Interviewer: The target is UDP-4-amino-4,6-dideoxy-N-acetyl-beta-L-altrosamine N-acetyltransferase from Acinetobacter baumannii, possibly a single domain of it. What are the two sequences?

Designer: Both are numbered sequentially along the chain shown.
Target: MLDQKNAQLRLLGHDDLEMVLQWRNHDDIRKWMDNSDIITLSDHFAWFERNKNRTDRLFYIFEYQQQPQGYISFVMIPNSTAYEWGFYIKPDAEKGMGQLLGNIALNHAFNKLGLEKGFGQVLSFN
Starting nanobody: QVQLQESGGGLVQPGGSLRLSCAASGTSELSFLLGWYRQAPGKERELVASIMGDSLTAYAESVEGRFTISRDNVKNTLYLQMNSLKPEDTAMYYCRDFFEQSWGQGTQVTVSS

Here is the predicted structure of the unmutated complex.
Amino acid sequence: MLDQKNAQLRLLGHDDLEMVLQWRNHDDIRKWMDNSDIITLSDHFAWFERNKNRTDRLFYIFEYQQQPQGYISFVMIPNSTAYEWGFYIKPDAEKGMGQLLGNIALNHAFNKLGLEKGFGQVLSFN
Amino acid sequence: QVQLQESGGGLVQPGGSLRLSCAASGTSELSFLLGWYRQAPGKERELVASIMGDSLTAYAESVEGRFTISRDNVKNTLYLQMNSLKPEDTAMYYCRDFFEQSWGQGTQVTVSS
Repeated sequence: MLDQKNAQLRLLGHDDLEMVLQWRNHDDIRKWMDNSDIITLSDHFAWFERNKNRTDRLFYIFEYQQQPQGYISFVMIPNSTAYEWGFYIKPDAEKGMGQLLGNIALNHAFNKLGLEKGFGQVLSFN
Repeated sequence: QVQLQESGGGLVQPGGSLRLSCAASGTSELSFLLGWYRQAPGKERELVASIMGDSLTAYAESVEGRFTISRDNVKNTLYLQMNSLKPEDTAMYYCRDFFEQSWGQGTQVTVSS
């Protein structure tokens, strides 16, 4: 049974990039993205280098019991202070993991921000 | 309008500790999404810790287990507790409210033997 107190976040790091790319390029995840093309490893590393120090975006790894399970992004909408946010769970995650992450992210943001606008690229739970 | 002021930096030996503070002034509260950045001379600024809401924290790999971000909503203040400091932590440290468009002056942390 999944327990919210076993969930945690950490910032996306260089050593996460291959793992996240495998998730992102999986058919079950890719088909829900605005850009559903296959991303190459070199493009993914280049993307990280361009984005890691930008102050208008944040990227996290979602962990359950200290094991990576998912990915969260916040990207500032151009000409705004509002953020577009999305998240997805790795393809072979335990049933209910996506709902756990969604509840954590959406409930916290909704209750504290009074969201002006947002959309989630939330992959359905398996 | 929120104005942010960092304090608590200083000179410390390797292995030492410092606690940084970021005070917000005016009538506005610190926002939902806050962080600490650092910038060493000749390097790009980097995010070292973030806090979402009251307690959902995340850290850069280089500081995980050594730094702790926290906030006090009564004092309207963000903190960074830095333990086991290394020379590589030497940098100017800035707090960031992600809904603000400006940076403060920062507070210098210098770790040297």
All structures here are modelled, and each effect comes from comparing the interface scores a structure prediction model computes, not from a measurement.

Interviewer: The first step is L33K/Y59M. What do the old residues do?

Designer: Leu33, in CDR1, packs against the target's Leu58, on a strand. Tyr59, in CDR2, lightly touches the target's Arg10 and Leu11. With both substitutions, computed binding goes down by a large margin, so the baseline stays. The model doesn't settle where the new side chains go. A charged lysine probably suits the greasy Leu58 poorly, but the share due to Y59M is unknown.

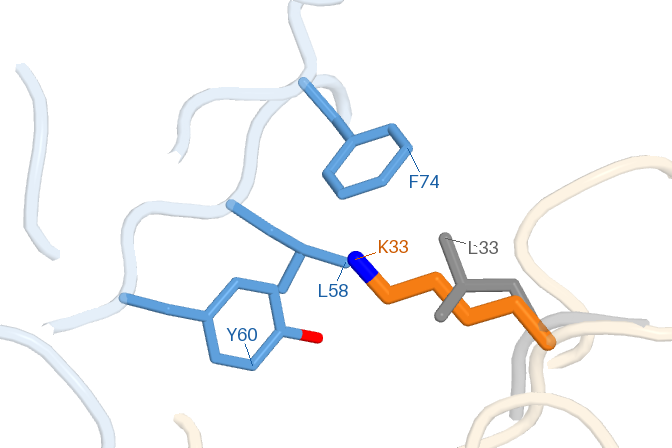
L33K, with the old side chain in gray, the new one in orange and the target's Leu58, Tyr60 and Phe74 in blue. Dashes in these pictures mark polar contacts in a single prediction; the discussion ignores those that don't recur across predictions.

Interviewer: Next is M52T/Y59M. What does Met52 contribute?

Designer: Met52, in CDR2, packs on the target's Tyr60 and Phe74, two aromatic strand residues. Tyr59 has the same light contacts as before. The pair underperforms the baseline in silico, and by a lot; it is not kept. No reliable new contacts can be read from the model. Threonine is shorter and more polar than methionine, so it may fill the space over those rings less well, though Y59M is again a confounder.

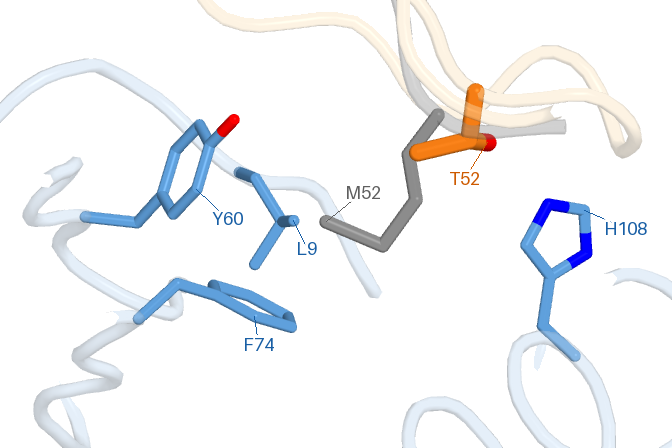
M52T beside the target's Leu9, Tyr60, Phe74 and His108.

Interviewer: Now L56S/T57L, still in CDR2. What is there to begin with?

Designer: Leu56 packs on the target's Leu9 and Ile104, while Thr57 only grazes Leu9. So one substitution removes a greasy side chain and its neighbor adds one.

Interviewer: Does the swap balance out?

Designer: Not by the prediction: the variant is far inferior by the score, and the baseline is unchanged. The new placement is uncertain. A likely reason is that small, polar serine cannot replace leucine's hydrophobic packing, and leucine next door doesn't make up for it.

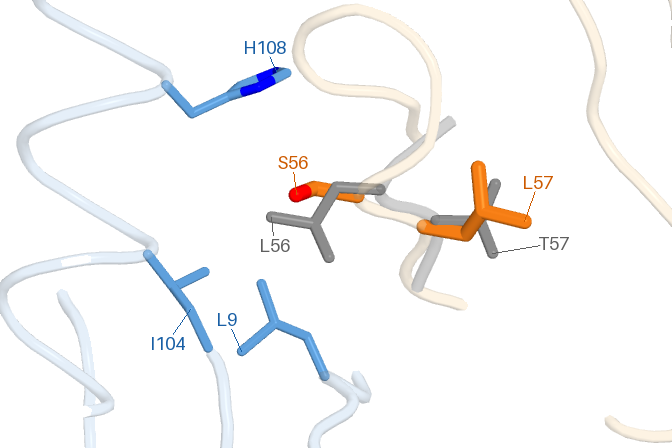
L56S and T57L beside the target's Leu9, Ile104 and His108.

Interviewer: The following step is F32L/G53F. Which part of the target is this?

Designer: Mostly a helical region. Phe32, in CDR1, packs on the target's His108, Ala109 and Leu113; Gly53, in CDR2, just brushes His108. Predicted affinity is essentially unchanged, so the baseline is kept. Leu32 holds on to His108 and Ala109 but loses Leu113, while Phe53 gains packing on Ile104, Ala105 and Phe110. Elsewhere, the binder's Glu44 loses its hydrogen bond to the target's Asn53. These gains and losses may roughly cancel.

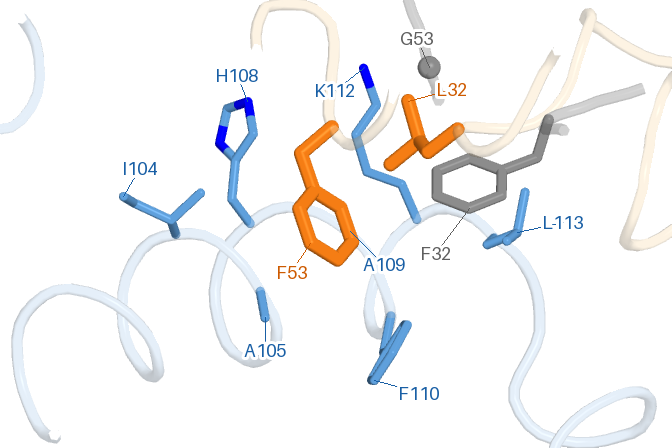
F32L and G53F beside the target's Ile104, Ala105, His108, Ala109, Phe110, Lys112 and Leu113.

Interviewer: Then M52H/A58K. What does Ala58 touch?

Designer: Ala58, in CDR2, is small but well surrounded: it packs on the target's Leu9, Arg10, Leu11 and Tyr60. Met52 still covers Tyr60 and Phe74. Computed binding goes down sharply with the pair, which is dropped. The model gives no dependable contacts for either new residue. Lysine is long and charged where a small, nonpolar residue sat, and it approaches the target's positively charged Arg10, so a clash of size or charge is plausible. M52H may contribute too.

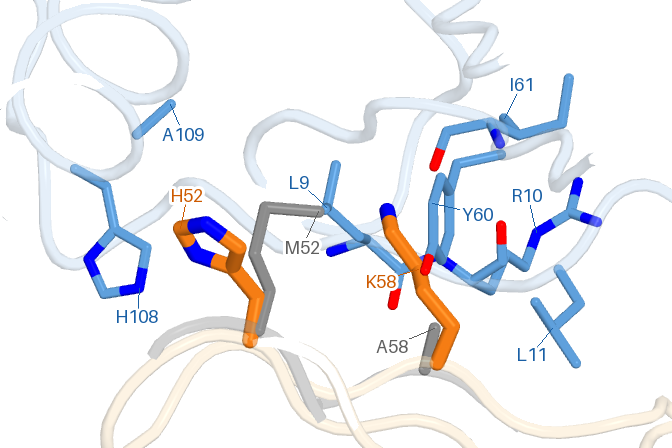
M52H and A58K beside the target's Leu9, Arg10, Leu11, Tyr60, Ile61, His108 and Ala109.

Interviewer: F98L/Q101L moves to CDR3. What are the starting contacts?

Designer: Phe98 packs on the target's Leu58, and its backbone hydrogen-bonds to the target's Tyr83. Gln101 makes slight contact with Thr81. The variant is inferior by the score, a plain loss, so the baseline stands. Its new contacts are unresolved. Leucine is still hydrophobic but lacks the aromatic ring, which may matter at 98; the effect of Q101L can't be separated.

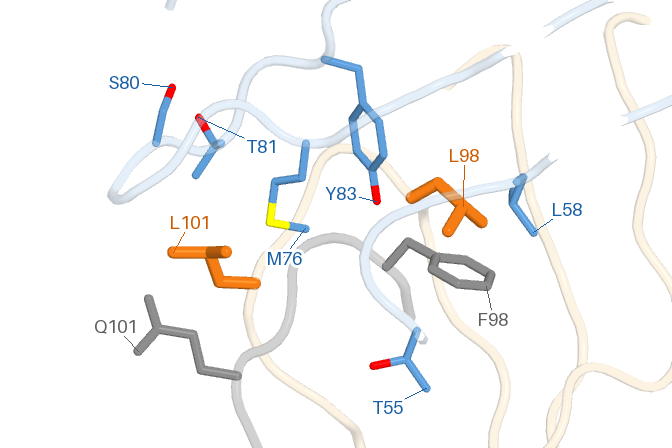
F98L and Q101L beside the target's Thr55, Leu58, Met76, Ser80, Thr81 and Tyr83.

Interviewer: F32Y/M52F keeps position 32 aromatic and makes 52 aromatic. How does that do?

Designer: Phe32 starts on His108, Ala109 and Leu113 of the target, and Met52 on Tyr60 and Phe74. Together the substitutions underperform the baseline in silico, so neither is adopted. The predicted pose is too uncertain to assign contacts. Phenylalanine is bulkier and more rigid than methionine, so it may fit less easily at 52, but this step alone can't say which change hurts.

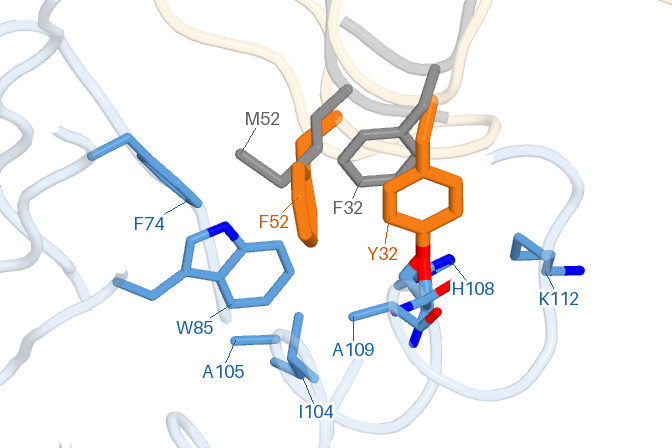
F32Y and M52F beside the target's Phe74, Trp85, Ile104, Ala105, His108, Ala109 and Lys112.

Interviewer: F32I/S50A is next. What does Ser50 do?

Designer: Ser50, in CDR2, hydrogen-bonds to the target's Tyr60. Phe32 has the helix-side packing already described. Predicted affinity decreases clearly, and the baseline remains. The contacts of the variant aren't settled. Alanine has no hydroxyl to keep the bond to Tyr60, which is one likely cost; trading an aromatic ring for isoleucine could be another.

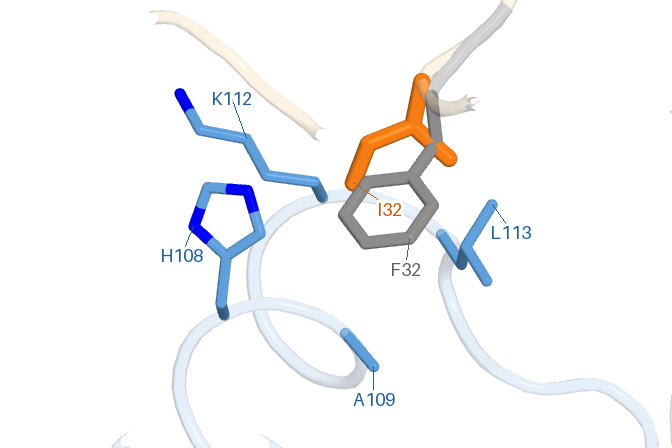
F32I beside the target's His108, Ala109, Lys112 and Leu113.

Interviewer: Now L56G/F98Y. One residue loses its side chain and the other gains a hydroxyl. What happens?

Designer: Leu56 packs on the target's Leu9 and Ile104; Phe98 packs on Leu58 and bonds to Tyr83 through its backbone. By the score, the double variant is inferior, and it is set aside. Its interface can't be read with confidence. Glycine leaves nothing to pack on Leu9 and Ile104, a probable source of loss, while the part played by F98Y stays open.

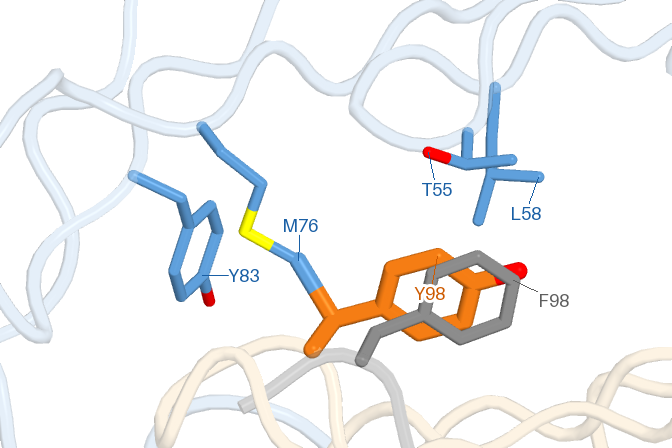
F98Y beside the target's Thr55, Leu58, Met76 and Tyr83.

Interviewer: S50L/G53A makes both CDR2 positions larger. Is there room?

Designer: Ser50 has its hydrogen bond to the target's Tyr60, and Gly53 lightly meets His108. Computed binding goes down, and the drop is large; the baseline doesn't move. No new contact is predicted reliably. Leucine's side chain can't hydrogen-bond to Tyr60 and is bulkier than serine, so S50L may be costly, though G53A comes with it.

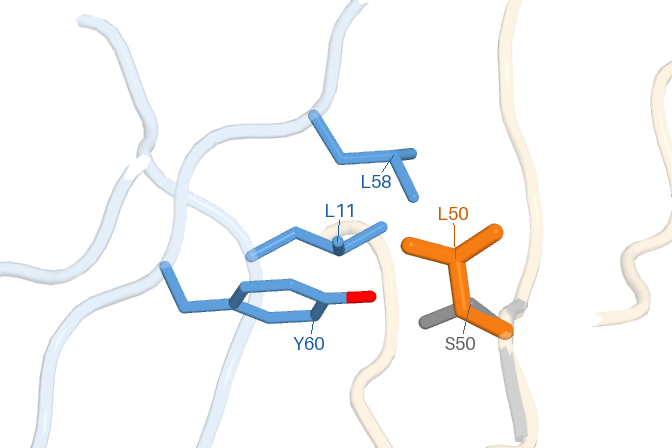
S50L beside the target's Leu11, Leu58 and Tyr60.

Interviewer: The next step is S50G/F99N. What does Phe99 touch?

Designer: Phe99, in CDR3, packs on the target's Tyr83. Ser50 is again the partner of Tyr60. The pair underperforms in silico by a plain margin and isn't carried forward. The model leaves the new arrangement unclear. Glycine removes the serine hydroxyl, and polar asparagine is a poor substitute for a hydrophobic ring, so either could explain the loss.

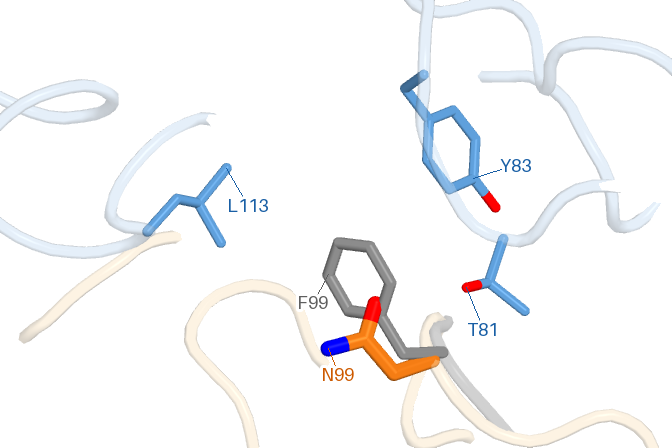
F99N beside the target's Thr81, Tyr83 and Leu113.

Interviewer: M52I/F99V puts branched aliphatic residues at 52 and 99. How does it compare?

Designer: The old residues pack on Tyr60 and Phe74, and on Tyr83, respectively. This variant outperforms the baseline in silico and becomes the new baseline. Ile52 keeps both aromatic contacts, while Val99 only skims Thr81 and Tyr83. Nearby, Leu33 gains Tyr83, Leu56 gains His108 and Phe98 gains Thr55, although Phe32 loses His108. The smaller valine may let its neighbors pack more closely, but the two substitutions can't be credited separately.

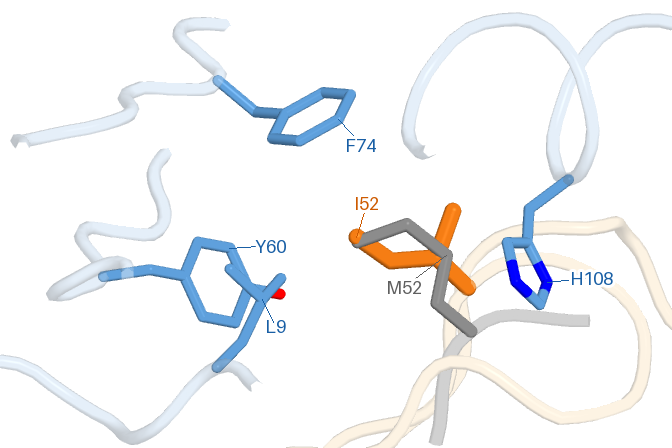
M52I beside the target's Leu9, Tyr60, Phe74 and His108.

Interviewer: From that baseline, F32Y is made alone. What is at stake?

Designer: Phe32 now packs on the target's Ala109 and Leu113. Predicted affinity increases, so Tyr32 is kept. Yet the listed packing shifts to the target's Gly114, which doesn't obviously explain the gain. The result does suggest that F32Y isn't what hurt the earlier pairing with M52F, though the background has changed since.

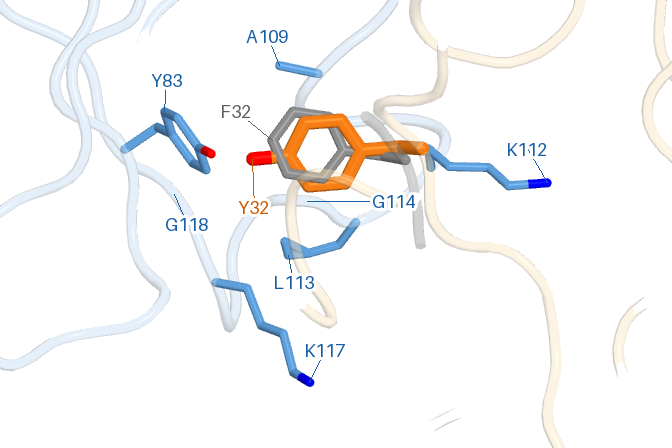
F32Y beside the target's Tyr83, Ala109, Lys112, Leu113, Gly114, Lys117 and Gly118.

Interviewer: D54N/R96F removes two charges. What were they doing?

Designer: Asp54, in CDR2, forms a salt bridge with the target's Lys112. Arg96, in CDR3, hydrogen-bonds through its side chain to the backbone of the target's Thr55, in a loop.

Interviewer: Can the interface afford to lose both?

Designer: In the prediction, yes: the variant is superior by the score and becomes the baseline. Asn54 has no steady target contact, but Phe96 packs on Thr55, and Gln101 gains hydrogen bonds to that same residue. The binder's Tyr37 lets go of it. The new contacts around Thr55 may outweigh the lost salt bridge.

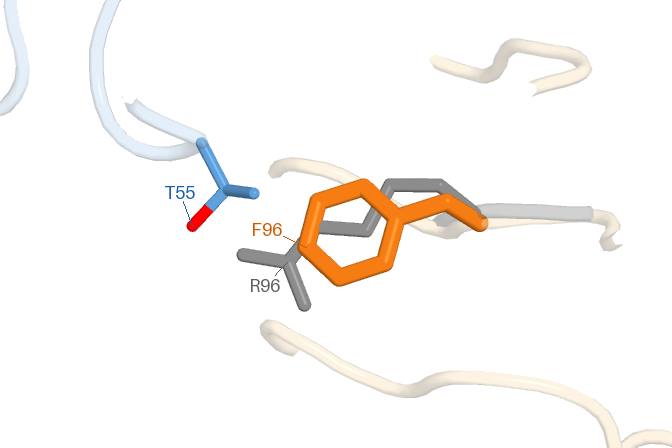
R96F beside the target's Thr55.

Interviewer: Then I52W/F98M. What does the baseline have there?

Designer: Ile52 packs on the target's Tyr60 and Phe74. Phe98 packs on Thr55 and Leu58, with its backbone bond to Tyr83. Computed binding goes down heavily, and both substitutions are rejected. Trp52 keeps Phe74 but loses Tyr60; Met98 keeps Leu58 and the backbone bond but loses Thr55. Tryptophan is probably too large for position 52, with F98M a possible second cost.

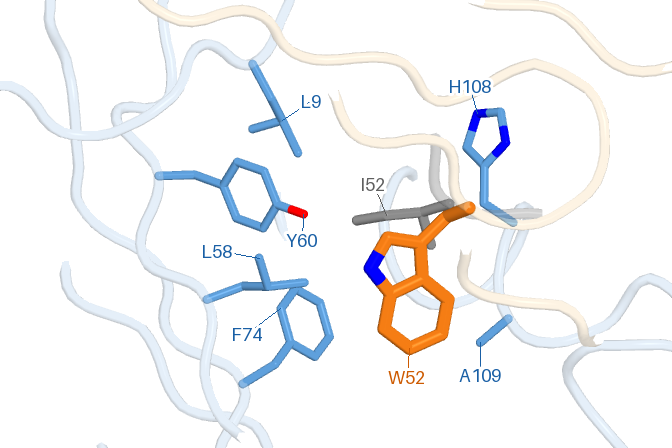
I52W beside the target's Leu9, Leu58, Tyr60, Phe74, His108 and Ala109.

Interviewer: And Y32W/V99M?

Designer: Tyr32 packs on the target's Leu113, and Val99 has only faint contact with Met76, Thr81 and Tyr83. The pair outperforms the baseline in silico and is carried forward. Trp32 packs on Ala109, Lys112 and Leu113, and its side chain hydrogen-bonds to the backbone of His108 and Ala109. Met99 packs on Tyr83 and Leu113. Both larger side chains add contact, which likely helps, but their shares can't be divided.

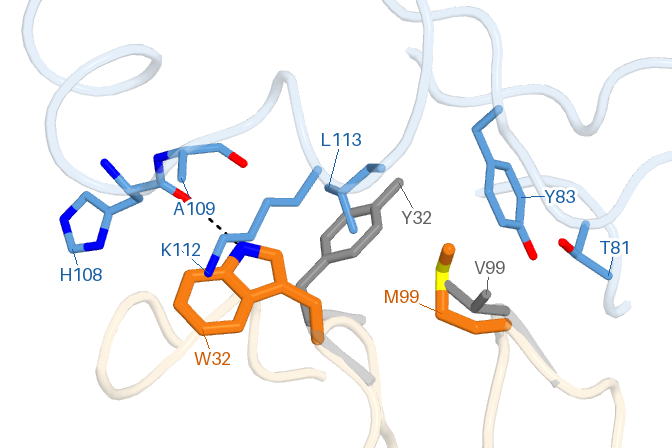
Y32W and V99M beside the target's Thr81, Tyr83, His108, Ala109, Lys112 and Leu113.

Interviewer: Which design is best overall?

Designer: This last one, which is far superior to the start by the score. It carries F32W, M52I, D54N, R96F and F99M.
Best design: QVQLQESGGGLVQPGGSLRLSCAASGTSELSWLLGWYRQAPGKERELVASIIGNSLTAYAESVEGRFTISRDNVKNTLYLQMNSLKPEDTAMYYCFDFMEQSWGQGTQVTVSS

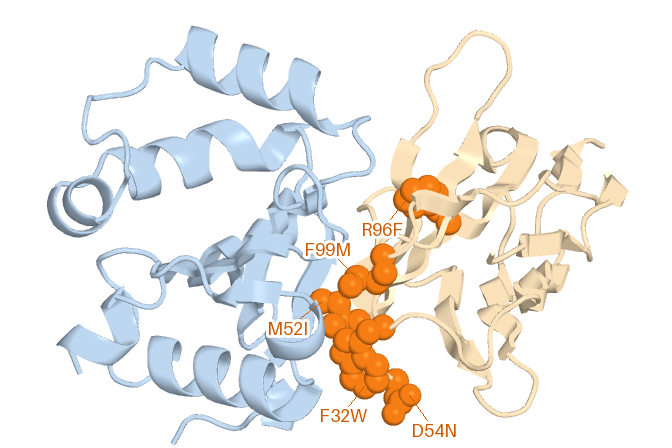
The whole complex, with the target in pale blue, the binder in pale orange and the side chains that differ from the start as orange spheres.

Interviewer: So what does this target want from a binder?

Designer: The predictions favor a mostly hydrophobic surface with a few well-placed hydrogen bonds. At 32, facing the target's His108 to Leu113 stretch, they favor a large aromatic: tyrosine helps alone, and tryptophan helps alongside V99M. At 52, over Tyr60 and Phe74, they favor isoleucine; threonine, histidine, phenylalanine and tryptophan all sit in losing pairs.

Leu33, Leu56 and Ala58 are best left nonpolar, and Ala58 small. Ser50 looks worth keeping for its bond to Tyr60, since alanine, glycine and leucine all come with losses. Phe98 also looks worth keeping: leucine, tyrosine and methionine each appear in weaker variants. Position 99 accepts valine or methionine in improved pairs, while asparagine appears in a losing one. Near Thr55, Phe96 and Gln101 work together.

What to avoid is charge or lost packing in the greasy center, and excess bulk at 52. The salt bridge to Lys112 seems dispensable here. Most of these lessons come from paired substitutions, so they are leads for single-substitution tests, and whether any design really binds is unknown.